Student: The target is tRNA threonylcarbamoyladenosine biosynthesis protein TsaE: MKLIINSLEQMNQLAGRLADLAQPEDVYLLKGDLGAGKTTFSQFFGKALGVTKTINSPTFTIIKSYSGRIPFHHMDCYRLEDGDEDLGFDDYFYSEGVTLVEWPQMIEDFLPSNYLTLMIERISDDSRQVTVTAQGEHYEKLLEALDDEVTSY

The starting minibinder is: PPPPKDMTPEQLIAFIRDLLRNGILTPMERYMLKSAIKYLEAGASPEAHAEIAETVAEIDRKQ

Modelled complex:
């Protein structure tokens, strides 16, 4: 699935649709360069799950967890320095919540076998191309449901 | 001792070292506490200091 996002409101709508579909143990990977909009998407997603606390990008913590409709684990691996140690990532991936992973390439060896990936690419100051791909049957069905609900052209 | 949010960087480092030595910590918690010391020693911004203090307080409450 490939979308052109021309405003923050359209990004918010995409994040909201994905949040409505989110189920326990879901893992979503966010890829894209610095400034592509990964943290903005994460903030919209968390708010759509009913998170009332301010959602900020983790700095030293790698992960922050929030209470919403289901638990929300916001993981940002950008600053992870020692990449060969298992920090117990499975405790988050196989939890009762959804995990959203920024910079997932930093923990490639510890990712689950199946996930949804959003690649956010900057087209202009106000525009992004979002490519959504699925790994595994569960996420293929989730992607089909997401595609049916999204009306951007 | 004051709560973590009111500690100086030096006090917070000492508190974190005690948690690392004596606490029952997950691998992620241990990593976050070690990282927190590095940020504090480098002169963490007020925002980073507050985030560290909140995280340390949360870990301490689980002990």
């Amino acid at each position: 699935m490939k979308l052109i996002i021309n405003s923050l409101e359209q990004m918010n709508q995409l994040a909201g649709r994905l949040a409505d579909l989110a189920q326990p143990e879901d893992v979503y990977l966010l890829k894209g360069d610095l400034g592509a909009g990964k943290t903005t998407f994460s903030q919209f997603f968390g708010k759509a799950l009913g998170v009332t606390k301010t959602i900020n990008s983790p700095t030293f913590t790698i992960i922050k967890s929030y209470s919403g409709r289901i638990p929300f684990h916001h993981m940002d691996c950008y600053r992870l320095e020692d990449g060969d140690e298992d920090l117990g990532f499975d405790d988050y991936f196989y939890s009762e919540g959804v995990t959203l992973v920024e910079w997932p390439q930093m923990i490639e060896d510890f990712l689950p076998s199946n996930y949804l990936t959003l690649m956010i690419e900057r087209i202009s100051d106000d525009s992004r191309q979002v490519t959504v791909t699925a790994q595994g049957e569960h996420y293929e069905k989730l992607l089909e449901a997401l595609d049916d609900e999204v009306t951007s052209y | 001792p004051p709560p973590p949010k009111d500690m100086t960087p030096e006090q917070l480092i000492a508190f974190i070292r005690d948690l690392l030595r004596n606490g029952i910590l997950t691998p992620m918690e241990r990593y976050m506490l070690k990282s927190a010391i590095k940020y504090l020693e480098a002169g963490a911004s007020p925002e980073a200091h507050a985030e560290i203090a909140e995280t340390v307080a949360e870990i301490d409450r689980k002990q």

All structures and binding effects here are computed rather than measured.

How does the binder change A48L alter the interaction?

Tutor: It is predicted to be greatly diminished. A48, in the binder's third helix, has no steady target contact, yet leucine leaves no reliable bound arrangement. The contacts do not explain why.

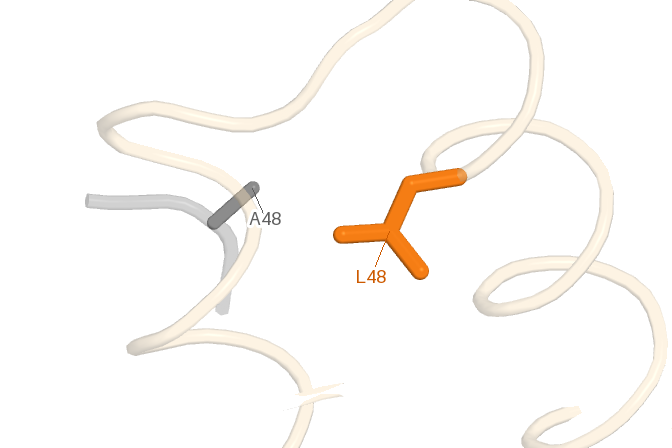
A48L is laid onto the earlier pose, old side chain gray and new orange, with no target residue (blue elsewhere) close enough to draw. Throughout, dashed lines are the polar contacts of just the one model drawn; a bond that most other predictions lack is treated as absent in the text.

Student: Does Y39L/E51L/I52W reduce affinity?

Tutor: Yes, predicted affinity falls sharply. Binder Y39 in helix 2 and E51 and I52 in helix 3 all rest against target F60, and E51 hydrogen-bonds to target T59. The mutant has no convincing placement, perhaps because the surface around that ring is reshaped.

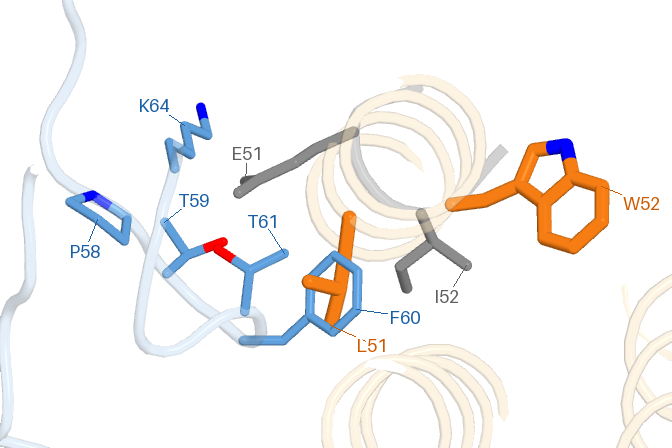
E51L and I52W are laid onto the earlier pose near target T59, F60 and T61.

Student: True or false: Y31A/A36K/I52E binds about as well as the starting design?

Tutor: False; it is predicted to bind far worse, with no dependable pose. Originally, binder Y31 touches target I62, L80 and L87, while A36 and I52 meet target F60. Removing a ring and adding charges plausibly spoils these nonpolar contacts.

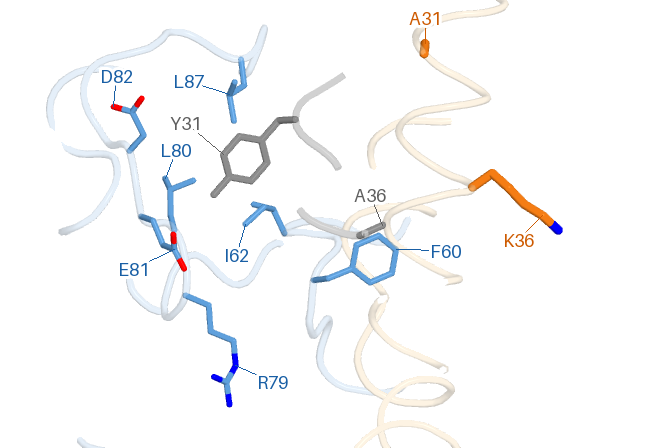
A36K and Y31A are overlaid on the earlier pose beside target F60, I62, L80 and L87.

Student: What does I52F do to the interaction?

Tutor: The modelled interaction is enhanced, making this the current lead. Isoleucine touches target F60; the larger phenylalanine also reaches T61. Binder A48 now meets F60, and binder E51 gains hydrogen bonds to the target backbone at F60 and T61. This seemingly closer fit may outweigh the lost contacts: binder A36 with F60, and hydrogen bonds from binder Y31 to target E81 and from E51 to the target's T59 side chain.

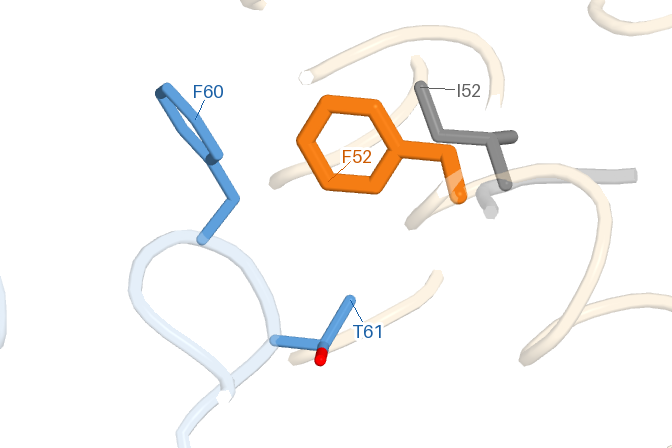
I52F is shown with target F60 and T61.

Student: Does S35F lower affinity?

Tutor: Yes, computed affinity decreases. In binder helix 2, serine only grazes target F60, whereas phenylalanine lies against F60 and R79. However, binder M28 loses target Y92 and binder M32 loses target I63, suggesting that the added bulk disturbs packing elsewhere.

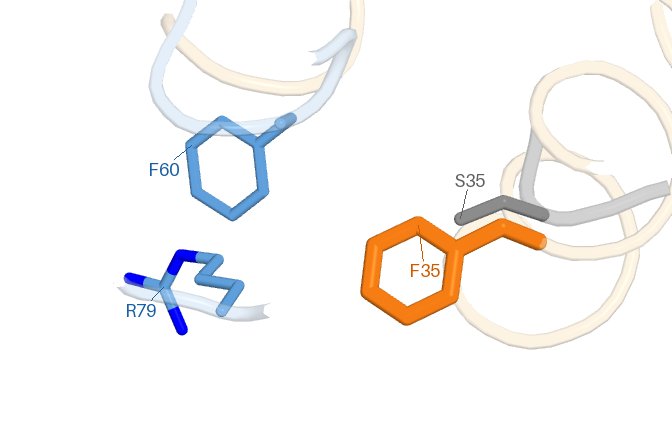
S35F is shown with target F60 and R79.

Student: Is it true that Y31V/M32Y/E51Y and the current lead bind about equally?

Tutor: No, the mutant is predicted to bind far worse and cannot be placed reliably. In the lead, binder Y31 and M32 supply packing, while E51 hydrogen-bonds along the target backbone from T59 to T61. Tyrosine probably cannot reproduce that network, though the changes are not separated.

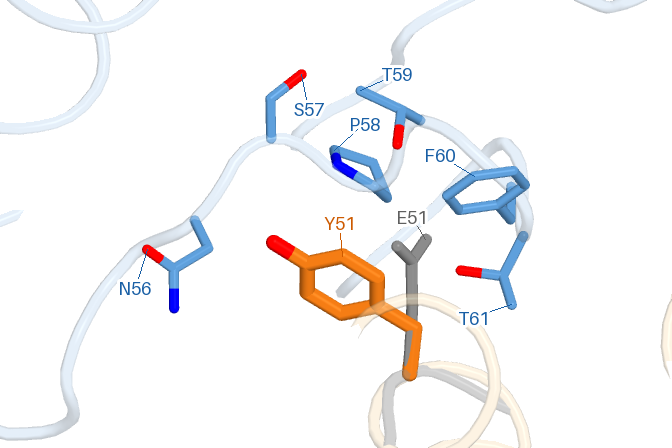
E51Y is laid onto the earlier pose beside target N56 through T61.

Student: How does E54R affect the interaction?

Tutor: It weakens in the prediction. E54, in binder helix 3, forms a salt bridge with target K64. Arginine finds no steady partner, as one might expect from putting positive charges together, and binder M28 also loses target Y92.

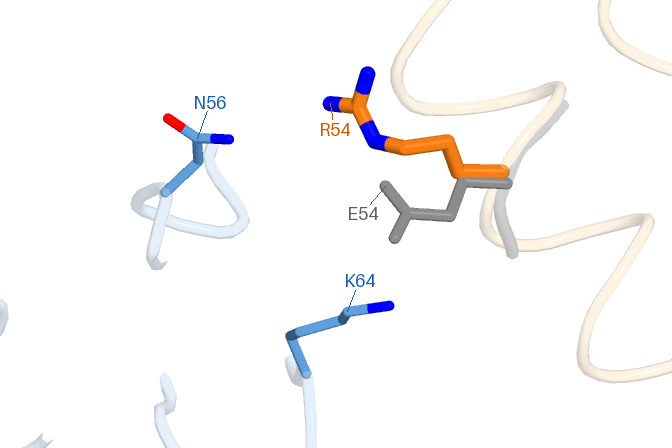
E54R is shown with target N56 and K64.

Student: Does M32Q/S35F/E58D reduce affinity?

Tutor: No, predicted affinity increases, and these changes join I52F in the current lead. Binder position 32 trades packing against target T61 and I63 for a hydrogen bond to the T61 backbone. Binder F35 meets target F60 and E81, D58 keeps the salt bridge to target K64, and binder Y31 regains its bond to the E81 backbone. Since S35F alone hurts, its effect may depend on its neighbours, but no single change can take the credit.

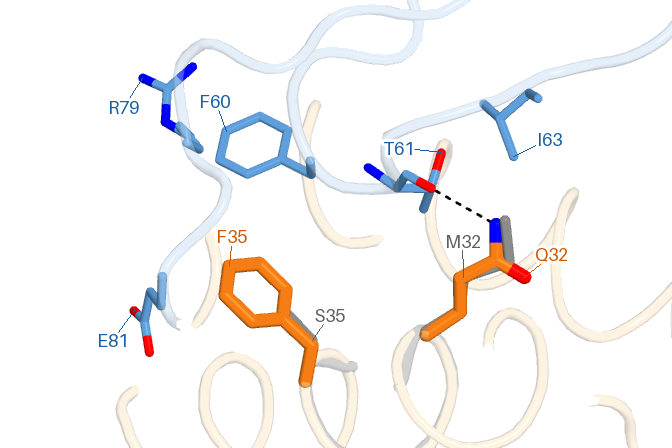
M32Q and S35F are shown with target F60, T61, I63, R79 and E81.

Student: True or false: M28I/Y31V/E51S matches the current lead?

Tutor: False; modelled binding is far worse. Binder M28, in helix 2, reaches a hydrophobic patch of target I62, I63, L87, F89 and Y92; isoleucine retains only I63 and L87. Binder V31 loses target L80 and E81, and S51 merely brushes target T61, without glutamate's hydrogen bonds. The shorter side chains appear to lack the necessary reach.

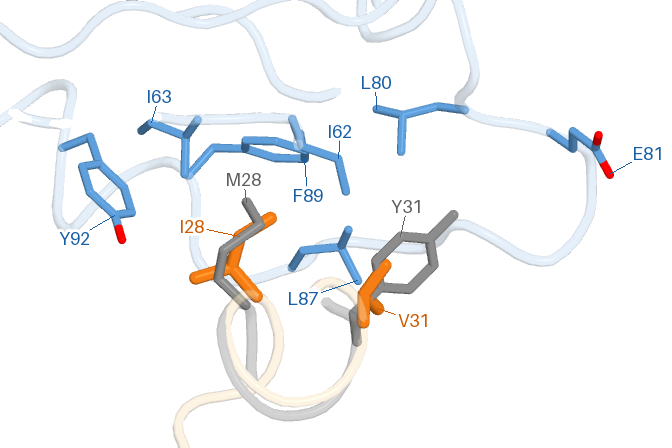
M28I and Y31V are shown with target I62, I63, L80, L87, F89 and Y92.

Student: How does E51V alone alter the interaction?

Tutor: It is predicted to be much weaker. Valine cannot replace the carboxylate's hydrogen bonds to the target's T59 to T61 loop and scarcely contacts it. Binder F52 also loses target T61. This single change points to E51 as an anchor.

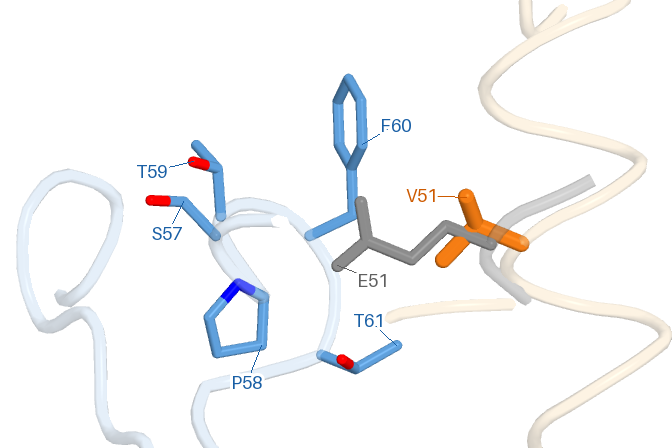
E51V is shown with target S57 through T61.

Student: Does A48S/F52Y/D58L cost affinity?

Tutor: Yes, computed affinity drops steeply, and no trustworthy pose emerges. In the lead, binder A48 and F52 touch target F60, and D58 pairs with target K64. Adding hydroxyls near the ring, removing the charge, or both could be responsible.

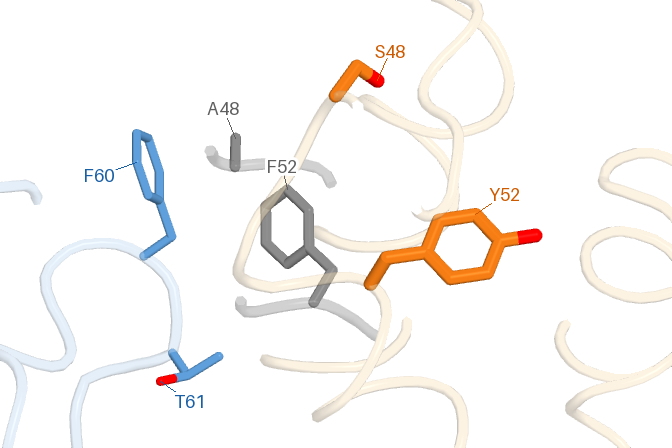
F52Y and A48S are shown with target F60 and T61.

Student: Would M28E/T55I/D58N bind about as well as the current lead?

Tutor: No, it is expected to bind far worse, and its placement is uncertain. It puts a charge where binder M28 meets the hydrophobic patch, removes the T55 hydroxyl that bonds to target T61, and neutralizes a partner of target K64. Any of these might contribute.

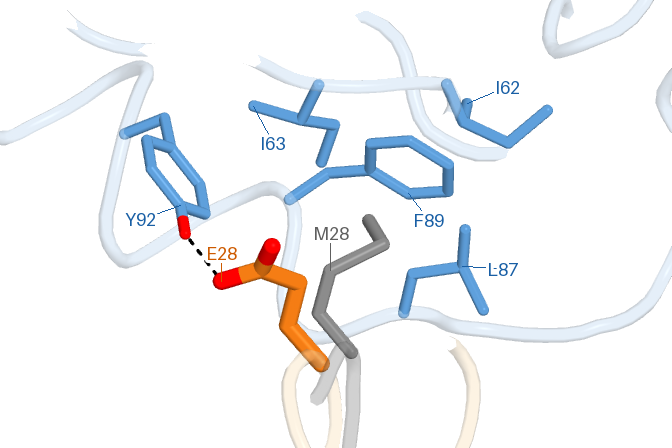
M28E is shown with target I62, I63, L87, F89 and Y92.

Student: What does A48L do to the interaction in the current lead?

Tutor: The predicted interaction is diminished. Alanine and leucine both touch target F60 here, but with leucine, binder E51 loses its packing against that ring. The larger side chain may crowd the site.

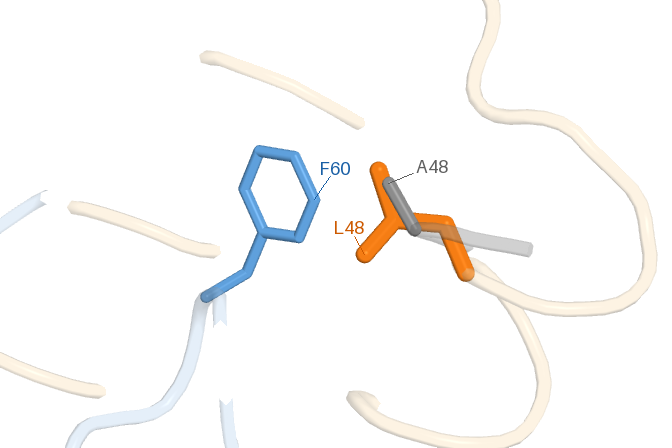
A48L is shown with target F60.

Student: Does P27R reduce affinity?

Tutor: No, predicted affinity seems steady, so the lead keeps proline. Both residues contact target L87 from binder helix 2. Arginine adds a salt bridge to target D86 and a hydrogen bond to its backbone, while binder Y31 loses its bond to target E81. The gains and loss may cancel.

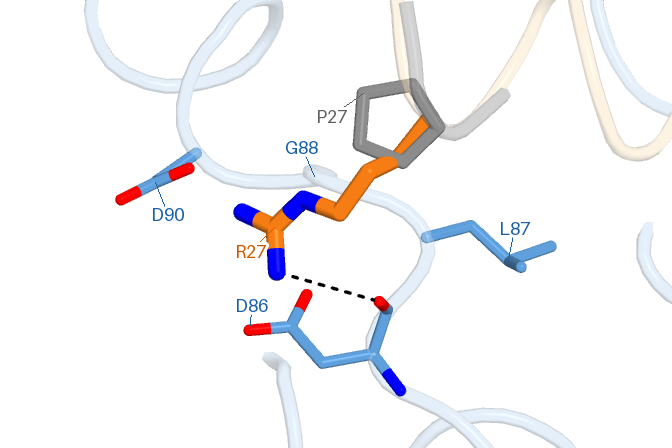
P27R is shown with target D86, L87, G88 and D90.

Student: True or false: Y31K and the current lead bind about equally?

Tutor: False; the mutant is predicted to bind better and becomes the current lead. Lysine gives up tyrosine's contacts with target L80 and E81 but still lies along I62 and L87, and adds a salt bridge to E85. Its long carbon chain and charged tip seem suited to a nonpolar surface edged by acids. Binder F35 also shifts from target F60 and E81 to I62, R79 and L80.

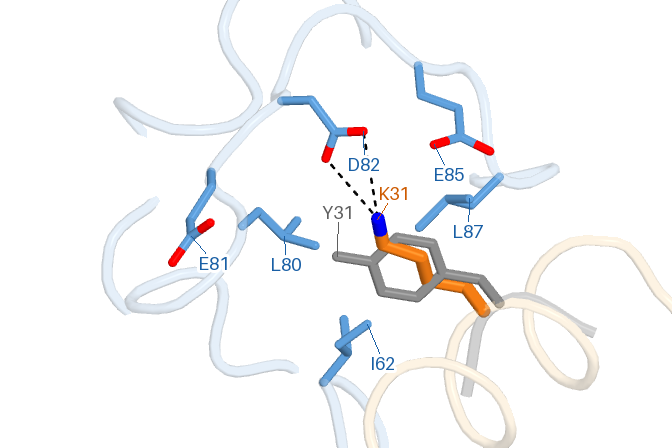
Y31K is shown with target I62, L80, E81, E85 and L87.

Student: How does Q32E/K38E/A48T alter the interaction?

Tutor: It is greatly diminished in the prediction. Binder Q32 hydrogen-bonds to the target backbone at T61 and I63; glutamate bonds at I62 and I63 instead. Binder position 38 has no steady contact either way, and T48 still touches target F60. These contacts do not readily explain so large a loss, though extra negative charge near the target's acidic loop might matter.

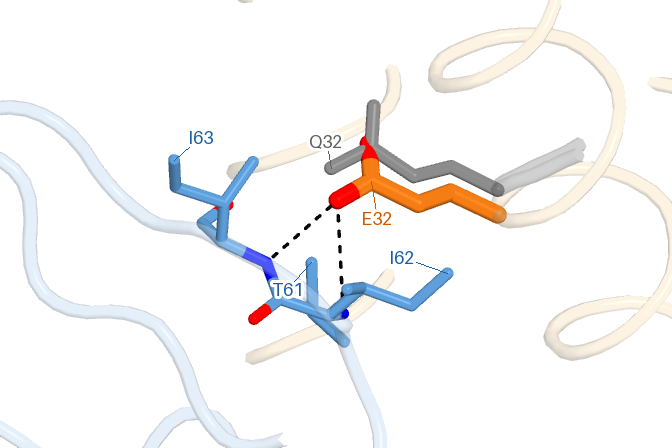
Q32E is shown with target T61, I62 and I63.

Student: Which design is best overall?

Tutor: The one carrying Y31K/M32Q/S35F/I52F/E58D, predicted to bind far better than the start, with a confidently modelled interface: PPPPKDMTPEQLIAFIRDLLRNGILTPMERKQLKFAIKYLEAGASPEAHAEFAETVADIDRKQ

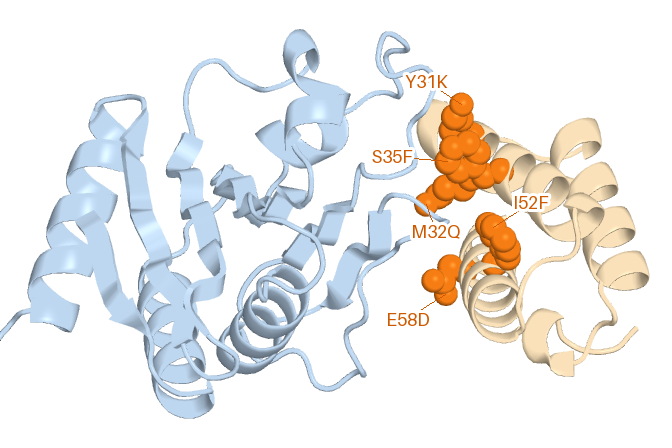
The whole final complex has the target in pale blue and the binder in pale orange, with side chains that differ from the start as orange spheres.

Student: What does this target want from a binder?

Tutor: The predictions favor hydrophobic packing supported by well-placed polar groups. Around target F60, they favor binder Y39, a small alanine at 48 and phenylalanine at 52, with glutamate at 51 bonding to the loop backbone and T55 against target T61. The target patch around I62, L87 and Y92 suits a long, flexible methionine at binder position 28, with lysine at 31 reaching target E85.

Binder Q32, which bonds to the target backbone, and F35 are favored as part of a combination, and acidic side chains at 54 and 58 complement target K64. The predictions argue against replacing E51, enlarging A48 or reversing the charge at 54. Less directly, since the evidence comes from combined changes, they discourage a branched or charged residue at 28 and new charges at 36 and 52 beside target F60.